Redesigning a minibinder against a Panacea domain protein

The target is a Panacea domain-containing protein from Pasteurellaceae, shown here as what may be one domain of it. Its site spans several helices and adjoining loops, mixing aromatic, aliphatic and polar side chains.

Target sequence: MAYSSLSVANAFINLAREEGKSLSNMQLQKLVFFAHGYVLAYLGKELTFDTPKAWTFGPVYPALYNSLRHFGSNGTDQCLPISDMEEVSQQSDEFQIIWNVWQAYKFHSAAQLSRISHNIGSPWSQVWEIDQFGEIPNHITREYYSGLIAK

Starting binder, a 65-residue design with three helices: MIDFDDDDDEEARELFASQGISPNSRLFKIFAEIYRQGRKYLNIPETEEDRQAEAYFNTNDPERF

The predicted pose of the binder on its target:
């Protein structure tokens, strides 16, 4: 089952709150995108059903961006309203990957996460080279993250 | 083979053991690679651009370009 980027962000917000941390818009964009990449590579399916775009500071989910815009640069420890959209079940394989991404990336600043998303050959960099602000296709993302986990 | 330093290996093993992940499983190898990828960037020095990036991100969007 694919989720909205807001539902995935809420999973990260809950994990961070358990450790007394808040997450900013920019941090959430990168964490959600990284989880999406690993879910594509490991599970062979979409994590998010909305498509990220290549913005100046890395991948961005526009709906998630707009939901978080009012915080400015501040973080939140409160879940976003998702109406009737599906929550990510803590029993799901997707949650296991989200949890692991949180453990791996939780100490990085938003800027460091952005620089990671800009790595040579990354999905962002491939799209940025030919279509600035373009959509980042799942097949590019899956190939990149599959290469990372295959080593 | 998982390419960690010794401290990273111990942290990863304890963390994954808490989730019931066997060190010999394919799942352990995938999770270890995710963990390794995240950890290798912890020591990147912050630049002046980095210090301003979040403020800039939150006041600029692609519709301005």
């Amino acid at each position: 089952m694919a989720y909205s980027s807001l539902s995935v962000a809420n999973a990260f917000i809950n994990l961070a709150r358990e450790e007394g941390k808040s997450l900013s818009n920019m941090q959430l964009q990168k964490l959600v995108f990284f989880a999406h990449g690993y879910v594509l590579a490991y599970l062979g399916k979409e994590l998010t059903f909305d498509t990220p775009k290549a913005w100046t500071f890395g991948p961005v989910y526009p709906a998630l961006y707009n939901s978080l815009r009012h915080f400015g640069s501040n973080g939140t420890d409160q879940c976003l309203p998702i109406s009737d959209m599906e929550e990510v079940s803590q029993q799901s394989d997707e949650f296991q990957i989200i949890w692991n991404v949180w453990q791996a990336y939780k100490f990085h600043s938003a800027a460091q996460l952005s620089r990671i998303s800009h790595n040579i050959g990354s999905p962002w960099s491939q799209v940025w080279e030919i279509d600035q602000f373009g959509e980042i296709p799942n097949h590019i993302t899956r190939e990149y993250y599959s290469g990372l986990i295959a080593k | 083979m998982i390419d960690f330093d010794d401290d990273d290996d111990e942290e990863a093993r304890e963390l994954f053991a808490s989730q019931g992940i066997s060190p010999n499983s394919r799942l352990f190898k995938i999770f270890a690679e995710i963990y390794r990828q995240g950890r290798k960037y912890l020591n990147i020095p912050e630049t002046e651009e980095d210090r301003q990036a979040e403020a800039y991100f939150n006041t600029n969007d692609p519709e301005r370009f």

All structures and effects below are computed by a structural model, and although plausible, none has been checked by experiment. Every change is made in the binder, and each mutant is built on and compared with the current lead, initially the starting design.

The mutant with E54R, N60T and D61N is predicted to destabilize the complex, leaving no reliable binding arrangement. In helix 3, binder Glu54 hydrogen-bonds to target Ser24 and lies against Met26 and Ala110, whereas the two loop residues only graze the target. The longer, oppositely charged arginine is the likeliest cause, though it is not tested alone.

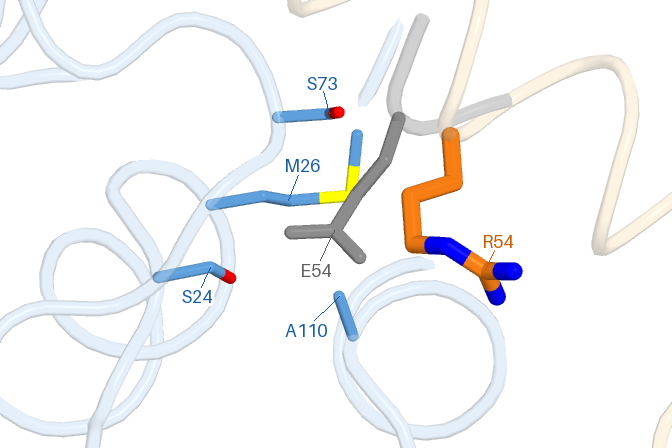
E54R beside target Ser24, Met26 and Ala110, with the old side chain gray, the new one orange and target residues blue. In every panel, a dashed line is a polar contact in that particular model; the text follows the consensus of the predictions, so the two can differ.

Two loop changes, P45Y and P62Y, are predicted to leave stability about the same. Position 45 only brushes target Arg115 with either side chain. Binder Tyr62 keeps the proline's contact with target Phe133 but loses Trp55, so the larger rings seem to add little.

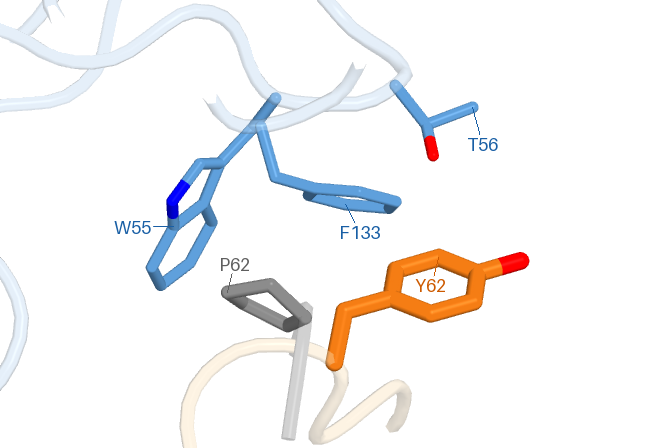
P62Y near target Trp55 and Phe133.

Combining F31E, E33D and N60F is predicted to destabilize the complex, and the binder's placement becomes uncertain. Binder Phe31, in helix 2, rests against target Gln96 and Asn100, while the other two positions are marginal. Putting a charge where that ring sits is probably costly.

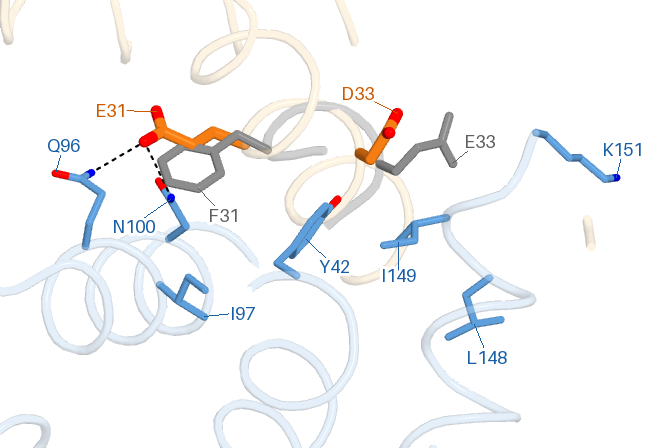
F31E and E33D with target Gln96, Asn100, Leu148 and Ile149.

R26M, F31N and Y41L, all in helix 2, are also predicted to destabilize the complex, with no dependable docking. The ring at position 31 is again removed, and so is binder Tyr41, which contacts target Ile116 and hydrogen-bonds to Asn119. Leucine cannot make that bond. Either aromatic loss could matter more than replacing Arg26, which hardly reaches the target.

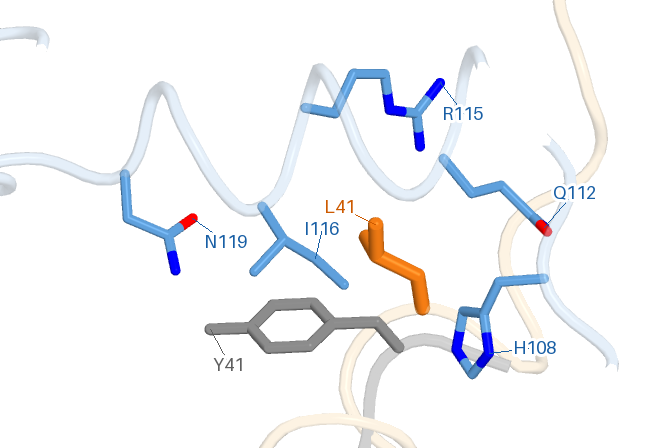
Y41L beside target Ile116 and Asn119.

Little change in stability is predicted for F16Y, Q37Y and D50H. Binder Tyr16, in helix 1, gains a hydrogen bond to target Gln96 and contact with Trp99, and Tyr37 stays against target Leu148. Binder His50 trades a salt bridge with target Arg115 for broader packing and a hydrogen bond to His118. Meanwhile binder Leu15 leaves target Trp99 and Gln103, so gains and losses may cancel.

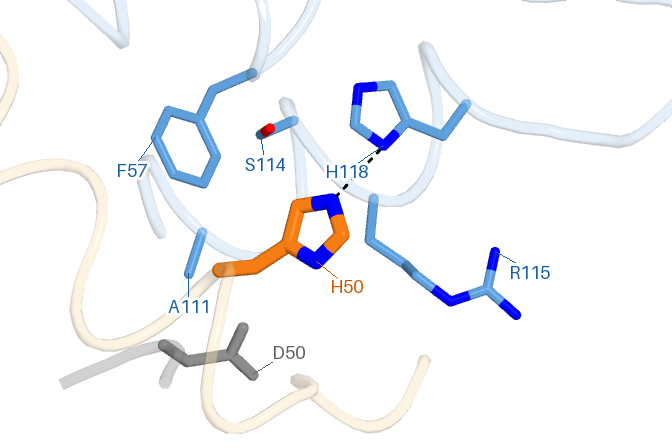
D50H with target Ala111, Ser114, Arg115 and His118.

With D61F and P62M in the C-terminal loop, predicted stability hardly moves. Binder Phe61 settles against target Thr56 and Phe57, but position 62 shifts from target Trp55 and Phe133 to Tyr65 and Arg69. The loop appears to exchange one resting place for another.

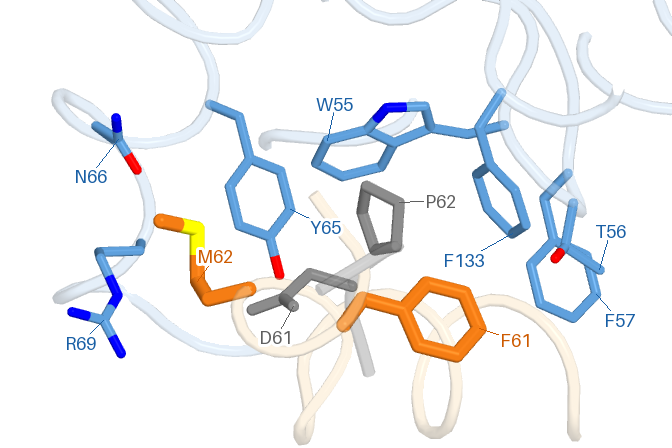
D61F and P62M among target Trp55, Thr56, Phe57, Tyr65, Arg69 and Phe133.

L15I, I30V and E48P are predicted neither to stabilize nor to destabilize the complex appreciably. Binder Ile15 still meets target Trp99 and Gln103, Val30 still meets target Tyr42 and Ile149, and position 48 has no lasting contact. The conservative swaps preserve the packing, although a backbone hydrogen bond from binder Phe31 to target Asn100 disappears.

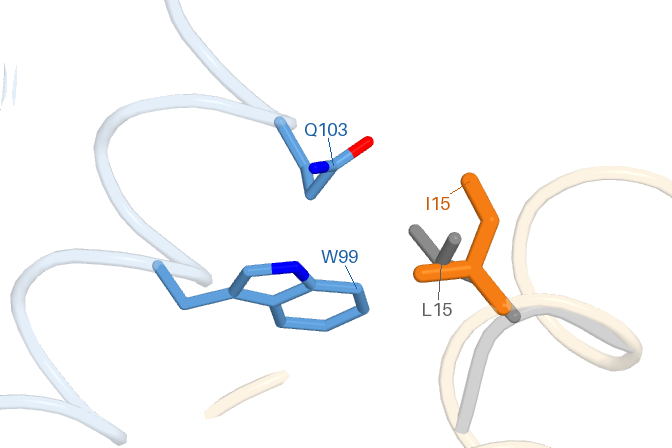
L15I against target Trp99 and Gln103.

The mutant carrying L15F, A55V and P62A is likewise predicted to be about as stable as the current lead. Binder Phe15 covers the same target Trp99 and Gln103, suggesting tolerance for several hydrophobic shapes. Position 55 loses only a glancing contact, and binder Ala62 moves to target Tyr65.

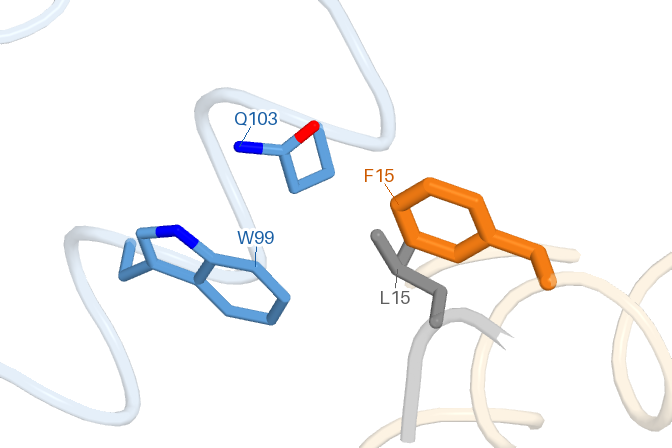
L15F against target Trp99 and Gln103.

D50E, A53S and Y56L, all in helix 3, are predicted to stabilize the complex, and this mutant becomes the current lead. Binder Glu50 keeps the salt bridge to target Arg115 but leaves Ala111, while Ser53 and Leu56 both stay against target Phe57. Binder Ile44 now leans on target Arg115, and Pro62 on target Tyr65. Glutamate's longer reach and greater helix propensity may help, but the contacts do not single out a cause.

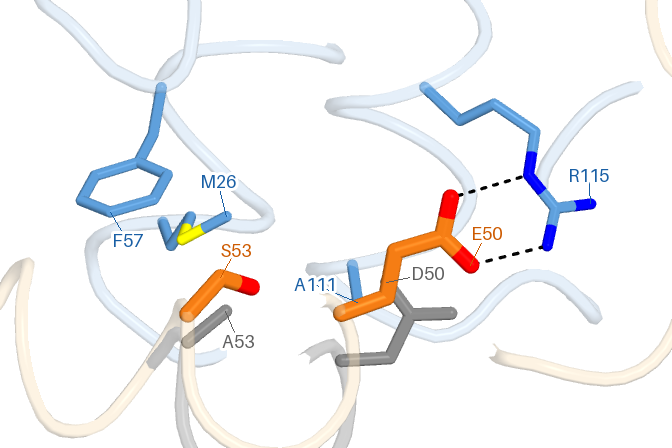
D50E and A53S with target Phe57, Ala111 and Arg115.

Y41S, E50D and F57W are predicted to destabilize the complex, and no convincing bound structure remains. Binder Phe57 nestles among target Asn25, Met26, Phe57, Val60 and Tyr65, where tryptophan may be too bulky. Serine also removes the Tyr41 ring from target Ile116. Aspartate at position 50 formed the salt bridge in the starting design, making it a weaker suspect.

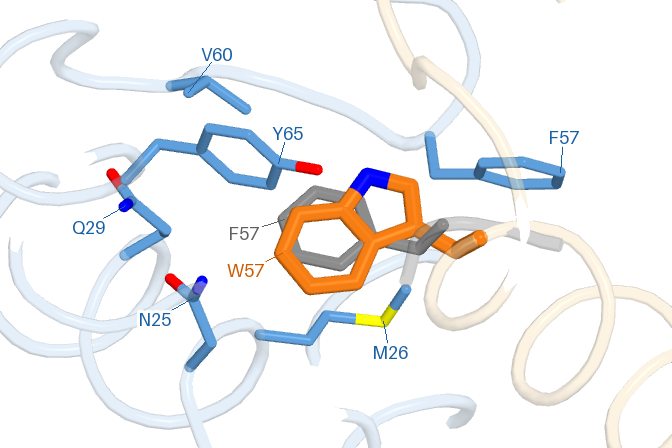
F57W among target Asn25, Met26, Phe57, Val60 and Tyr65.

A large stabilization of the complex is predicted for L27K, N58A and P62M, and all three pass into the current lead. In helix 2, binder Lys27 replaces leucine's packing against target Tyr42 with a hydrogen bond to Gln96. At the end of helix 3, Ala58 gives up a hydrogen bond to target Ser73 but fits against Gly72 and Ser73, and binder Glu54 also reaches that serine. The smaller side chain may let the helix sit closer. Binder Met62 keeps target Trp55 and loses Tyr65. No change can be credited separately.

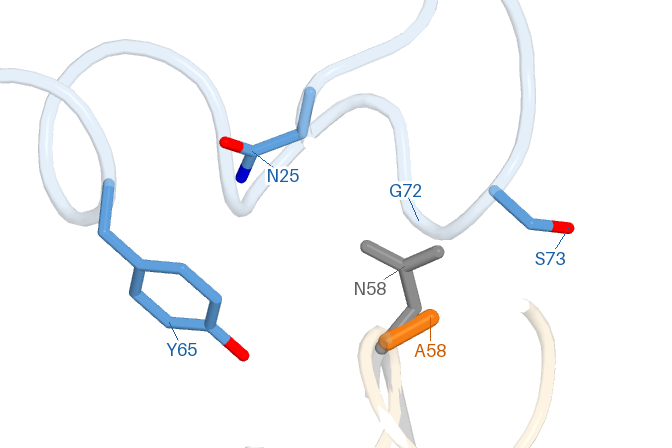
N58A beside target Gly72 and Ser73.

Together, F31H and Q37V are predicted to destabilize the complex. Binder His31 adds a hydrogen bond to target Asn100 but loses the contact phenylalanine now makes with Tyr42. Binder Val37 only skims target Leu148, which glutamine lay against. Both changes thin the packing of helix 2, and the new bond apparently does not compensate.

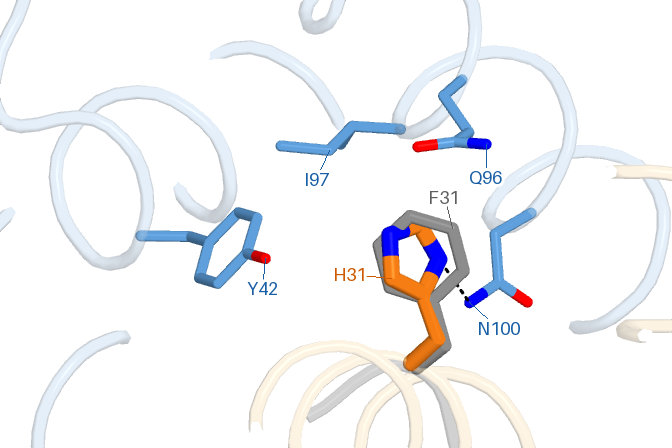
F31H with target Tyr42, Gln96, Ile97 and Asn100.

I34N, E46N and R64L are predicted to destabilize the complex strongly. Binder Ile34, in the middle of helix 2, sits against target Tyr38 and Asn100. Asparagine hydrogen-bonds to Asn100, but nearby binder Phe16, Phe31 and Glu33 each lose packing, suggesting that a polar group unsettles this patch. In the loops, binder Asn46 keeps a hydrogen bond to target Ser109 but leaves Ala111, and Leu64 makes only faint contact.

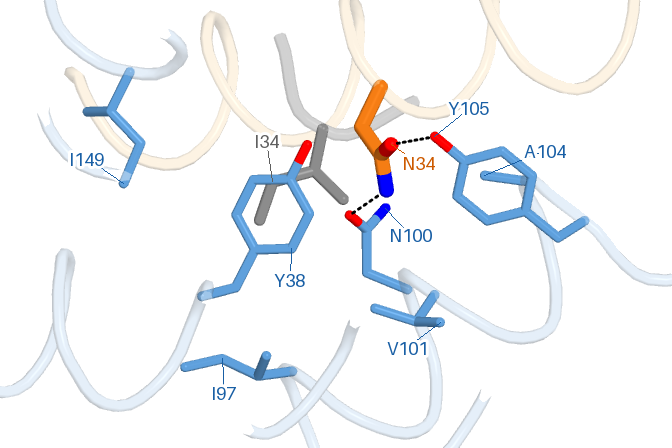
I34N near target Tyr38, Asn100 and Val101.

The pair D61P and E63A is predicted to stabilize the complex and joins the current lead. Binder Asp61 had no persistent partner, whereas proline lies against the rings of target Trp55 and Tyr65. Position 63 goes from grazing target Arg69 to a backbone hydrogen bond with Thr56. Binder Phe57 gains target Gln29 and Arg64 gains target Phe133, though Asn60 loses a backbone bond to target Tyr65. Removing two charges and stiffening the loop plausibly helps it lie on this aromatic surface.

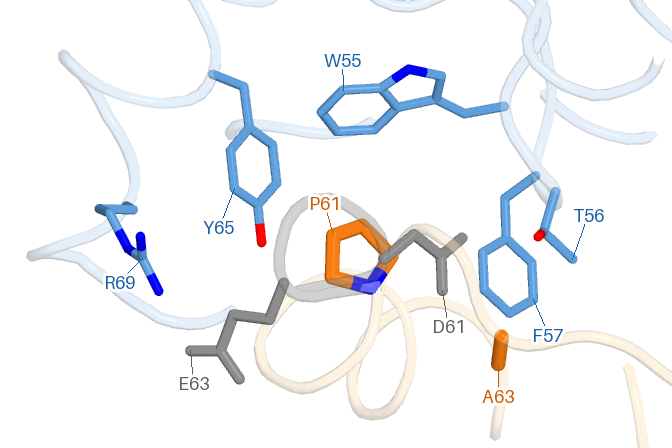
D61P and E63A with target Trp55, Thr56, Tyr65 and Arg69.

Marked destabilization of the complex is predicted for L15I, Q37I and P45K. Binder Ile15 keeps target Trp99 but loses Gln103, and Lys45 lacks the proline's backbone hydrogen bond to target Arg115. Binder Ile37 still touches target Leu148, yet Arg26, Phe31 and Glu33 along the same helix lose contacts. L15I and a tyrosine at position 37 were each tolerated in earlier mutants, so β-branching at 37, shared with valine, may disturb helix 2. The loop change could also contribute.

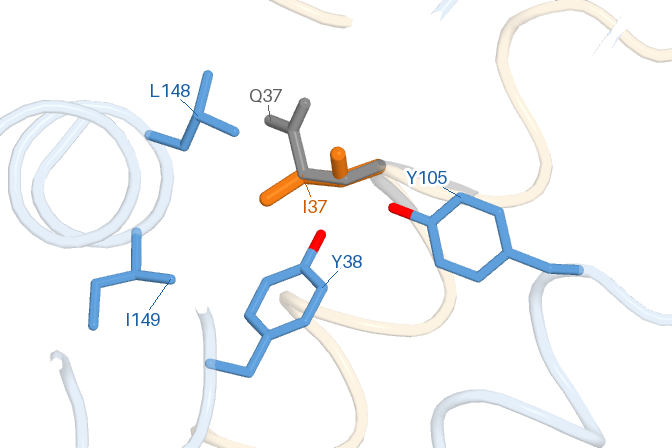
Q37I beside target Tyr38, Leu148 and Ile149.

Q19G, M62K and R64P are predicted to destabilize the complex. Glycine removes the binder's Gln19 contact with target Trp99 and may loosen helix 1. Binder Pro64 loses the arginine's packing against target Phe133. Lys62 retains the methionine's contacts, so the other two changes are the more evident suspects.

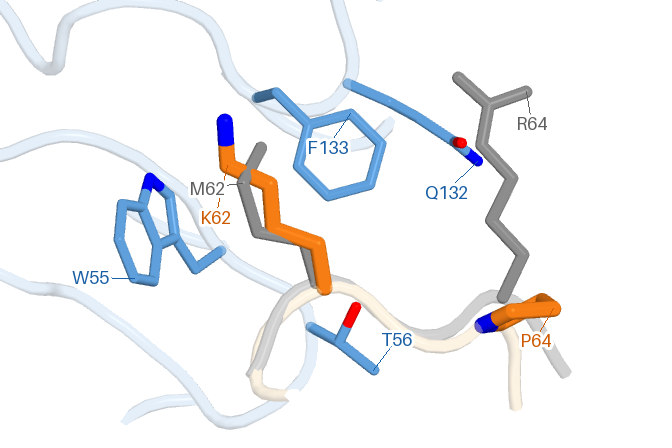
M62K and R64P near target Trp55, Thr56 and Phe133.

The best design overall carries L27K, D50E, A53S, Y56L, N58A, D61P, P62M and E63A. Its modelled interface is confident, and the complex is predicted to be far more stable than at the start.

Final binder: MIDFDDDDDEEARELFASQGISPNSRKFKIFAEIYRQGRKYLNIPETEEERQSEALFATNPMARF

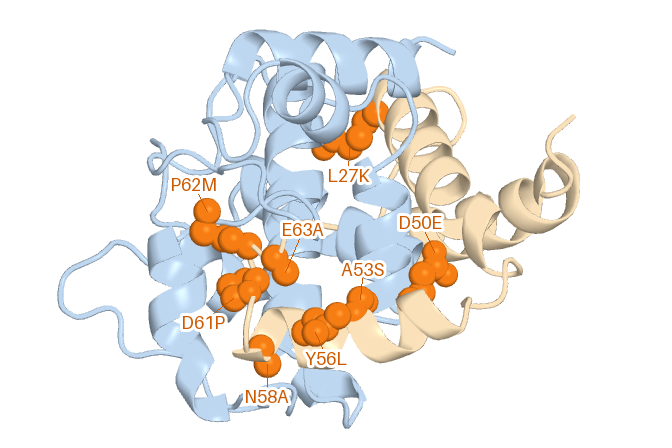
The whole final complex, with the target pale blue, the binder pale orange and side chains that differ from the start as orange spheres.

Since changes always came in groups, the preferences at single positions are inferences. On helix 2, the predictions favor hydrophobic binder residues at 30, 31 and 34, especially Phe31 and Ile34, facing target Tyr38, Tyr42, Ile97, Asn100 and Ile149. They also favor keeping binder Tyr41 by target Ile116 and Asn119, with Lys27 reaching target Gln96. On helix 1, a hydrophobe at 15 and Gln19 cover target Trp99.

On helix 3, the favored binder has Glu50 paired with target Arg115, Glu54 bonded to target Ser24, Phe57 against target Met26, Val60 and Tyr65, and a small Ala58 beside target Gly72 and Ser73. In the following loop, Pro61 and Ala63 suit the surface around target Trp55, Thr56 and Tyr65, while binder position 62 tolerates variety.

The predictions argue against polar side chains at binder positions 31 and 34, even ones that add a hydrogen bond. They also disfavor β-branching at 37, loss of the ring at 41, charge reversal at 54, extra bulk at 57, and removing the side chains at 19 and 64 that rest on the target's aromatic rings.